The target is a GreA/GreB family elongation factor from Dyadobacter, possibly just one domain of it.

Target sequence: MEGNTPIILRESDFRILKRYVAKMPPNESTESILLYWDLRSAIVVEDEILPENCVRLNSTVKVKEWASNQIMEFSIVTPELANSEKRRISFLDPLGAAFIGLCKMEKIEREIYGNTKCFKILDVRHPTNQVKI

Starting nanobody, numbered sequentially along the chain: QVQLVESGGGLVQPGGSLRLSCAASRSISSIYEMGWYRQAPGKERESVASHGKYFPPNYADSVKGRFTISRDNAKNTVYLQMNSLKPEDTAVYYCTTALSWGGEKSWGQGTQVTVSS

Computed backbone of the complex, before any changes:
Amino acid sequence: MEGNTPIILRESDFRILKRYVAKMPPNESTESILLYWDLRSAIVVEDEILPENCVRLNSTVKVKEWASNQIMEFSIVTPELANSEKRRISFLDPLGAAFIGLCKMEKIEREIYGNTKCFKILDVRHPTNQVKI
Amino acid sequence: QVQLVESGGGLVQPGGSLRLSCAASRSISSIYEMGWYRQAPGKERESVASHGKYFPPNYADSVKGRFTISRDNAKNTVYLQMNSLKPEDTAVYYCTTALSWGGEKSWGQGTQVTVSS
Repeated sequence: MEGNTPIILRESDFRILKRYVAKMPPNESTESILLYWDLRSAIVVEDEILPENCVRLNSTVKVKEWASNQIMEFSIVTPELANSEKRRISFLDPLGAAFIGLCKMEKIEREIYGNTKCFKILDVRHPTNQVKI
Repeated sequence: QVQLVESGGGLVQPGGSLRLSCAASRSISSIYEMGWYRQAPGKERESVASHGKYFPPNYADSVKGRFTISRDNAKNTVYLQMNSLKPEDTAVYYCTTALSWGGEKSWGQGTQVTVSS
């Protein structure tokens, strides 16, 4: 659960994320570069194999930021669905990108909006009518 | 921290158009999210349009196809083009910005839009 393992993505999410990253101009922001490198080292699995406690597109995550003791809850979505008032964050946003491919109870340290922030994933939930197949 | 000044409001007949402008005190390319809200007398303030660093423009259902948010980085200005205006669009319109996701919004003073015959 904890450690330096690569991020884990289901194949359908990998294709979506890769498509958006391929549209980015070279030498974009630091945030774009980090997502690019995460995808290059990702472990890609068939959709049905991805563990339930791992973050995927459209998952809702509950996270704790150590510096503020703030607990945040949001869904990580494609850019077109992003809406801050509905707690939906784009996966292109460094804050959203930080959690894709990680699992419940993992800790992560990232530079977010120019500041080093440390988070722990407290819970992962999946879309309405969460059906395991 | 961001100072915002709206302009372009006024009185217009139904079916008319207006373009609202919002001048920002800092580079709009560094702002996380920019948006427009409106508040009619006796009603709650509602989101009209938003656009952010990491997502394309999105709109309230009541204005889709009629309103367009845009920006001019060289002029450091955000626009709201309002077409096919209806009496229901009568409100004070506010420009907003945020520096981060979930961050505190900065608000302009508002500009009045009145749609009546």

All structures and binding effects described here are computed rather than measured.

## Variant 1: Y32H

As far as binding the target goes, Y32H is predicted to be beneficial. In the starting binder, Tyr32 of CDR1 rests against the target's Asp93 and hydrogen-bonds to it. Histidine keeps that bond, adds another to target Tyr113 and shifts its packing onto that residue. A compact ring with two polar nitrogens seems well suited to bridging the pair. This variant becomes the baseline, the best design so far, on which the next is built.

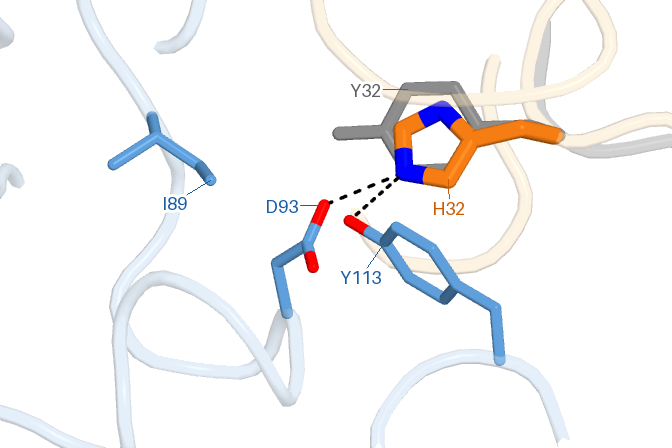
Y32H near target Ile89, Asp93 and Tyr113, with the old side chain in gray, the new one in orange and target residues in blue. The close-ups each come from a single predicted structure, whose polar contacts are dashed; only those that persist from model to model count as bonds in the text.

## Variant 2: F55L

F55L is predicted to render the binder far less potent. Phe55, in CDR2, lies against the target's Pro79 and Ala82. With leucine, no reliable bound arrangement emerges, so there are no new contacts to explain the loss. Staying hydrophobic is apparently not enough here, and Phe55 remains.

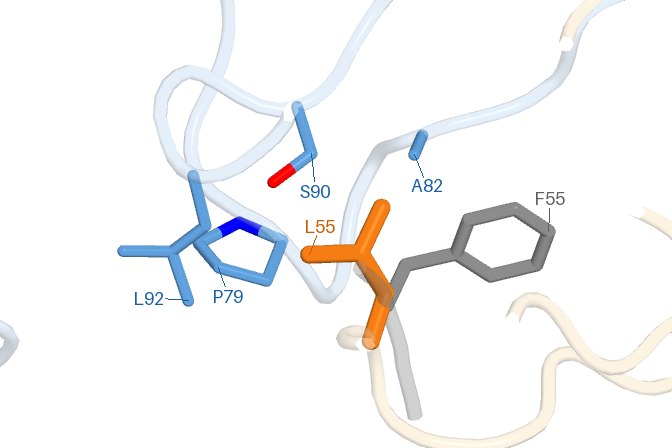
F55L superimposed on the baseline pose, near target Pro79 and Ala82.

## Variant 3: W101S

The W101S variant should bind much less tightly than the baseline. Trp101, in CDR3, spreads across the target's Phe74, Ser84, Arg87, Arg88, Ile89 and Leu95. The serine variant cannot be placed with confidence, plausibly because so small and polar a side chain leaves this partly hydrophobic patch uncovered. Trp101 stays.

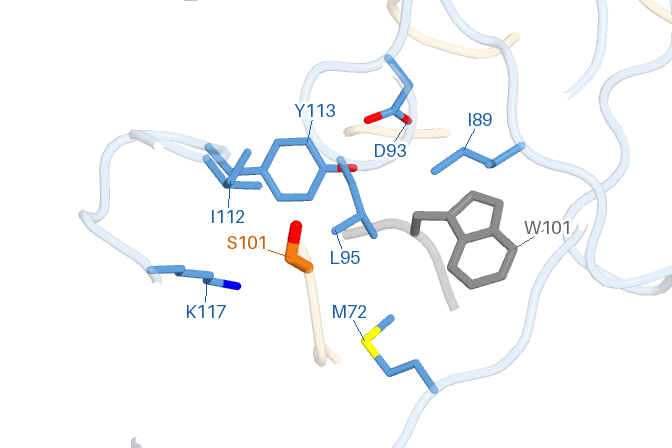
W101S superimposed on the baseline pose, near target Ile89, Asp93, Leu95 and Tyr113.

## Variant 4: F55S

For the F55S variant, predicted affinity rises. Serine gives up phenylalanine's contact with target Pro79 and keeps only the one with Ala82, so added contact cannot explain the gain. A small polar residue may simply sit more comfortably beside this target loop. The baseline now carries Y32H+F55S.

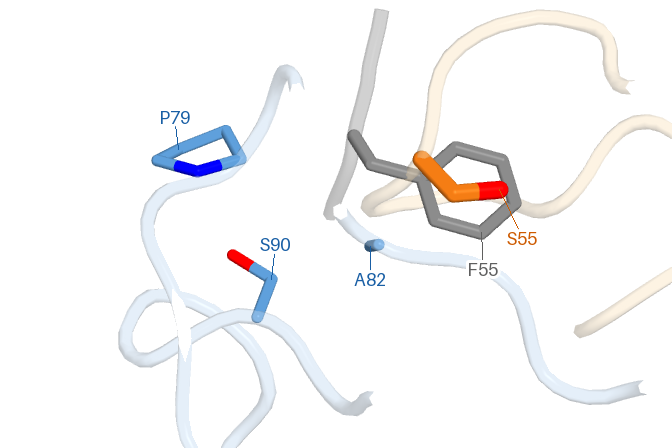
F55S near target Pro79, Ala82 and Ser90.

## Variant 5: S30R+K53D+Y54F+W101F

S30R+K53D+Y54F+W101F likely makes a far poorer binder than the baseline. The binder's Ser30 and Lys53 have no persistent target contacts, though both substitutions alter charge. Y54F removes the hydroxyl from a CDR2 residue that hydrogen-bonds to target Glu31 and lies over Leu92, Asp93 and Pro94, while W101F shrinks the CDR3 ring. With no dependable pose and everything changed at once, no single cause can be identified. None is kept.

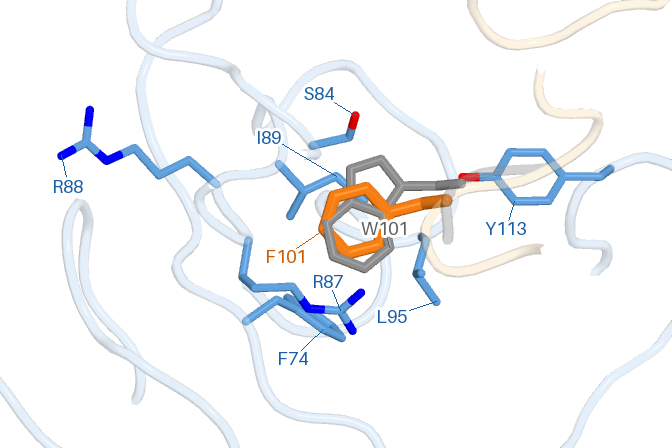
W101F near target Phe74, Arg87, Ile89 and Leu95.

## Variant 6: H32Y+E33V+W101V+K105N

With H32Y+E33V+W101V+K105N, predicted binding is much weaker than that of the baseline. Valine cannot reproduce binder Glu33's hydrogen bond to target Ser84, and neutral asparagine cannot replace binder Lys105's salt bridge to target Glu85. Position 101 also loses its broad ring, and position 32 returns to tyrosine. The complex is too uncertain to show which change matters most, and the baseline stands.

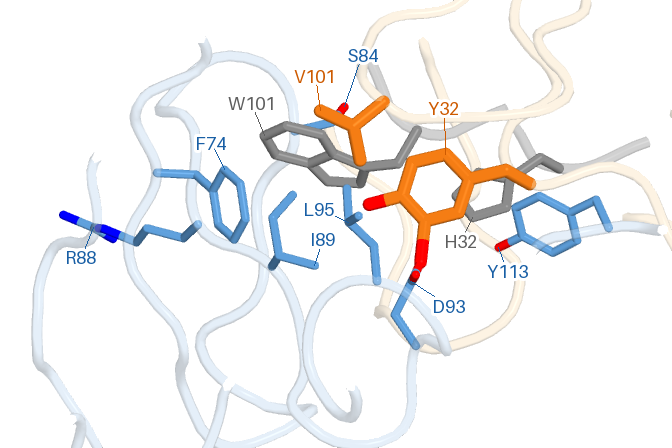
W101V and H32Y near target Phe74, Ile89, Asp93, Leu95 and Tyr113.

## Variant 7: H32Y+A98S+W101F+G102D

For target binding, H32Y+A98S+W101F+G102D is predicted to be beneficial. In CDR3, Gly102 only grazes target Arg87, whereas Asp102 forms a salt bridge with it. Phe101 covers the same target residues as the baseline's tryptophan: Phe74, Ser84, Arg87, Ile89 and Leu95. Tyr32 hydrogen-bonds to target Asp93 and leans on Tyr113, without histidine's bond to the latter. Position 98 makes no lasting contact either way.

The new charge pair is a plausible source of the gain, but it is not tested alone. W101F and H32Y each appeared in an earlier weaker variant, a reminder that a combination's outcome does not describe each member. All four substitutions enter the baseline, alongside Ser55.

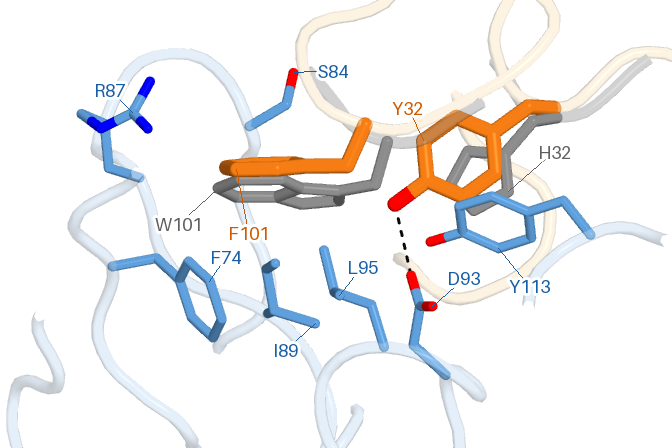
W101F and H32Y near target Phe74, Arg87, Ile89, Asp93 and Tyr113.

## Variant 8: Y32R+S55Q+N58Q+L99K

Y32R+S55Q+N58Q+L99K renders the binder far less potent in the prediction. Arg32 looks promising, with a salt bridge to target Asp93 and a hydrogen bond to Tyr113, and Gln55 reaches Pro79 as well as Ala82. However, Gln58 in CDR2 keeps only asparagine's bond to the target's Ala82 backbone and loses touch with Asn83. Lys99, like leucine, merely brushes target Tyr113. The new contacts evidently do not compensate for whatever is lost, and the set is dropped.

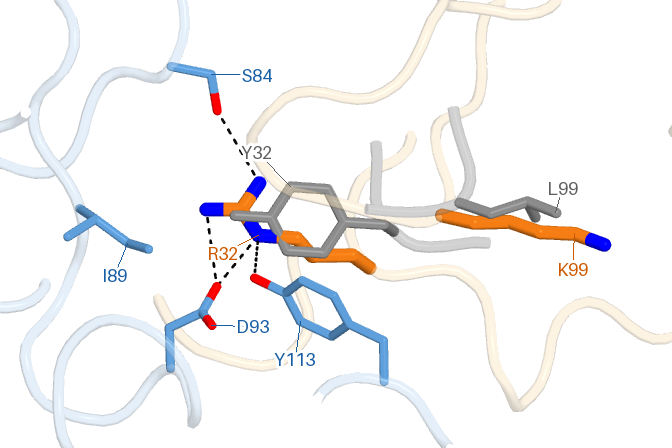
Y32R and L99K near target Ser84, Asp93 and Tyr113.

## Variant 9: Y32K

The Y32K variant should bind far less tightly than the baseline. Lysine forms a salt bridge with target Asp93 and still touches Tyr113, but no longer packs against Asp93 as tyrosine does. Pairing a flexible, charged side chain costs both mobility and hydration, which may explain why the rigid rings of tyrosine and histidine fare better. A salt bridge is no guarantee of improvement, and Tyr32 stays.

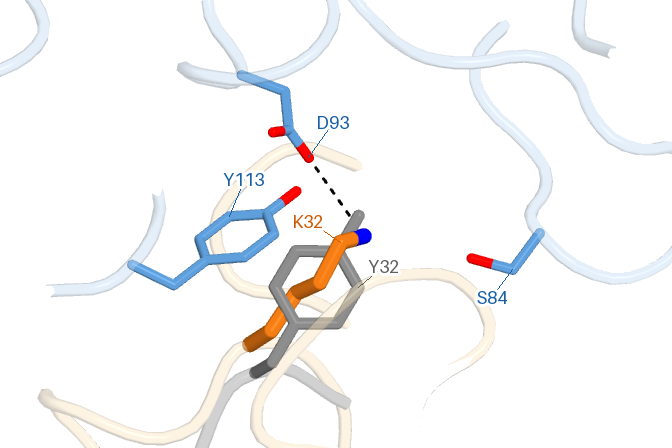
Y32K near target Ser84, Asp93 and Tyr113.

## Variant 10: S55A

For the S55A variant, computed affinity falls. Serine sits against target Ala82, while alanine only skims it and Pro79. Other contacts shift too: binder Tyr54 gains a backbone hydrogen bond with target Ser90, but binder Ser47 and Asn58 lose their packing on target Glu85 and Asn83, respectively. Small size alone seems insufficient. Serine's hydroxyl may matter, although it makes no modelled bond to the target, and Ser55 is retained.

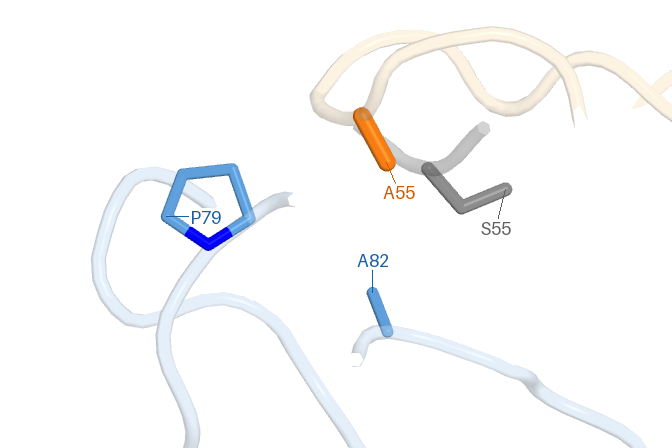
S55A near target Pro79 and Ala82.

## Variant 11: S55F

S55F likely gives a poorer binder than the baseline. Restoring phenylalanine recovers the contact with target Pro79, but, as with alanine, binder Ser47 and Asn58 stop packing on target Glu85 and Asn83. The result agrees with variant 4: serine is preferred over phenylalanine in both backgrounds, and it stays.

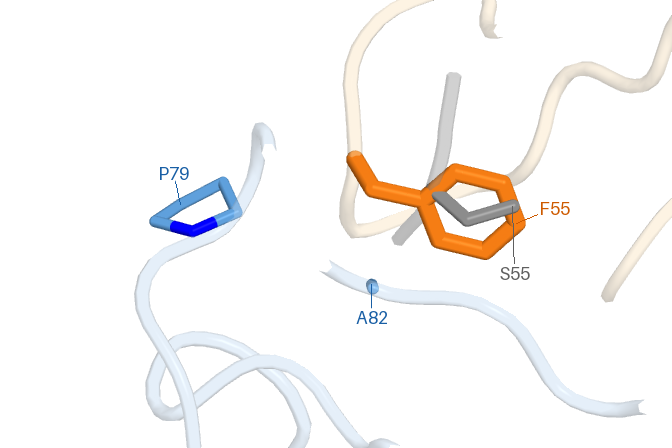
S55F near target Pro79 and Ala82.

## Variant 12: S55F+N58S+F101W+D102G

Modelled binding of S55F+N58S+F101W+D102G is much weaker than that of the baseline. Trp101 adds packing on target Arg88 and a hydrogen bond to its backbone, and Phe55 again reaches Pro79. Against that, Gly102 forfeits the salt bridge to target Arg87, and Ser58 loses asparagine's bonds to Ala82 and Asn83. The larger rings apparently cannot offset these polar losses, though only S55F has been tested alone on this baseline. Nothing is carried forward.

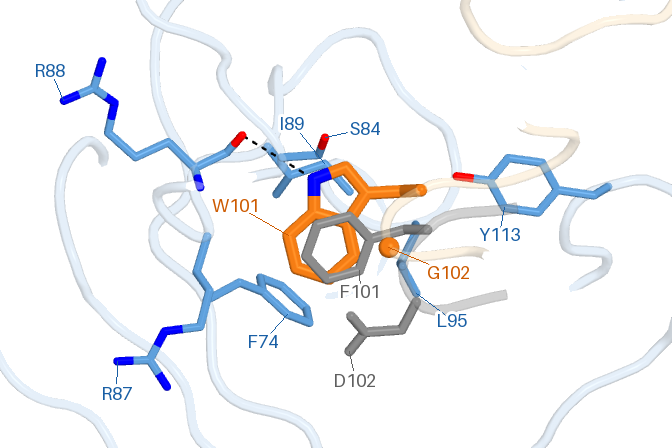
F101W and D102G near target Phe74, Arg87, Arg88 and Ile89.

## Variant 13: N58A

As far as binding goes, N58A is predicted to be detrimental. Asn58 hydrogen-bonds to the target's Ala82 backbone and to Asn83, against which it also rests. Alanine does none of this. Because the substitution is made alone, it supports the idea that asparagine's amide, able to both donate and accept hydrogen bonds, helps hold this target loop. Asn58 remains.

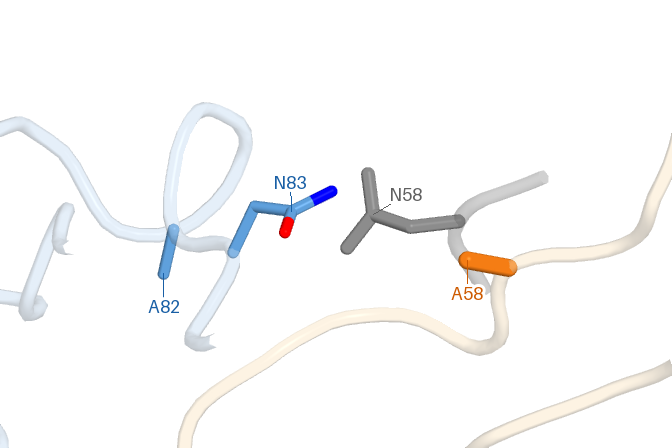
N58A near target Ala82 and Asn83.

## Variant 14: Y32L+Y54L+S55V+D102E

Y32L+Y54L+S55V+D102E is expected to leave the binder far less potent. Leucines replace the binder's rings over target Asp93 and Tyr113 (position 32) and over Leu92, Asp93 and Pro94 (position 54). Valine replaces Ser55, and the acid at 102 grows longer. No trustworthy pose results. Losing both tyrosines is a reasonable suspicion, but their effects are not isolated, and the baseline is unchanged.

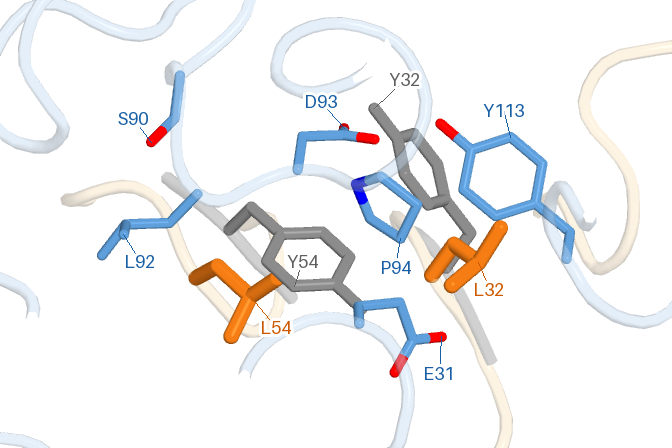
Y54L and Y32L superimposed on the baseline pose, near target Leu92, Asp93, Pro94 and Tyr113.

## Variant 15: D102E

The D102E variant should bind about as well as the baseline. Glutamate preserves the salt bridge with target Arg87 and also reaches Met72, to no clear benefit. The negative charge seems to matter more than side-chain length, and D102E is unlikely to explain the loss in variant 14 by itself. Asp102 is kept.

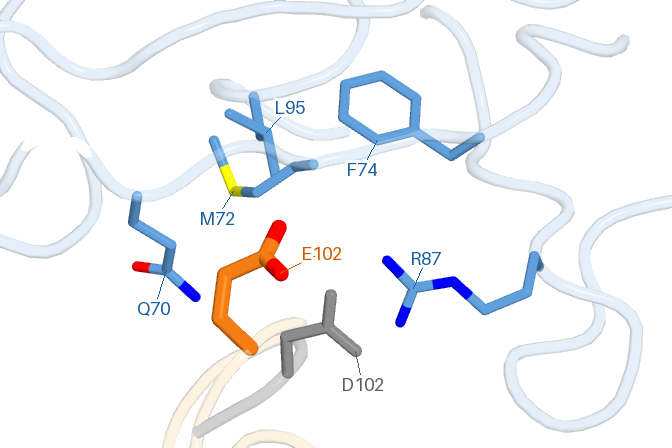
D102E near target Met72, Phe74 and Arg87.

## Variant 16: S55L

For the S55L variant, predicted affinity falls. Leucine touches target Asn83 in addition to Ala82, while binder Phe101 loses contact with target Ser84. Unlike in variant 2, leucine here allows a defined pose, so the background matters. Still, like alanine and phenylalanine, it trails serine, which is retained.

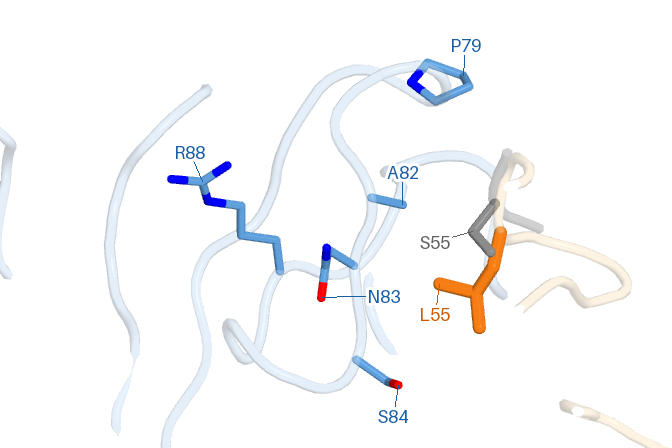
S55L near target Pro79, Ala82, Asn83 and Ser84.

## What the predictions favor

The best design overall is variant 7, which differs from the start by F55S+A98S+W101F+G102D. It is predicted to bind far better than the starting nanobody, with moderate confidence in the modelled interface.

Final sequence: QVQLVESGGGLVQPGGSLRLSCAASRSISSIYEMGWYRQAPGKERESVASHGKYSPPNYADSVKGRFTISRDNAKNTVYLQMNSLKPEDTAVYYCTTSLSFDGEKSWGQGTQVTVSS

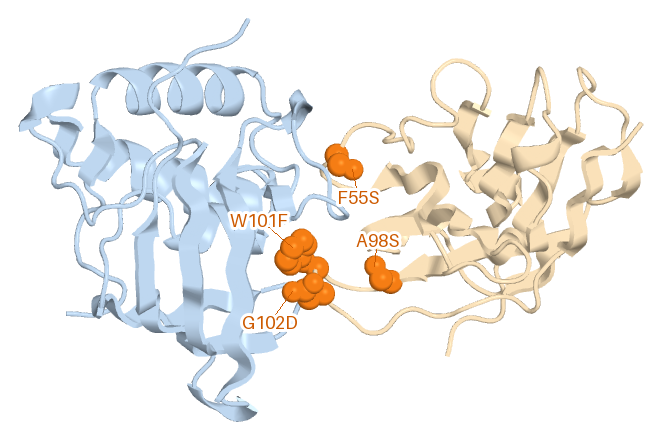
The whole final complex, with the target in pale blue, the binder in pale orange and side chains that differ from the start as orange spheres.

In CDR3, the predictions favor an aromatic residue at 101, phenylalanine or tryptophan, over the target's Phe74, Ile89 and Leu95. Beside it, either aspartate or glutamate at 102 can pair with target Arg87. In CDR1, they favor a hydrogen-bonding ring at 32, tyrosine or histidine, against target Asp93 and Tyr113.

In CDR2, they favor serine at 55 beside target Ala82, and asparagine at 58 bonded to Ala82 and Asn83. Binder Tyr54 over target Leu92, Asp93 and Pro94, Glu33 bonded to target Ser84, and framework Tyr37 bonded to target Glu85 also look worth keeping, although none is tested alone.

The predictions argue against serine at 101, lysine and perhaps arginine at 32, hydrophobic replacements for Ser55, and shortening Asn58. On this target, extra contacts often come with weaker predicted binding, so the fit of each side chain appears to matter more than how much it touches.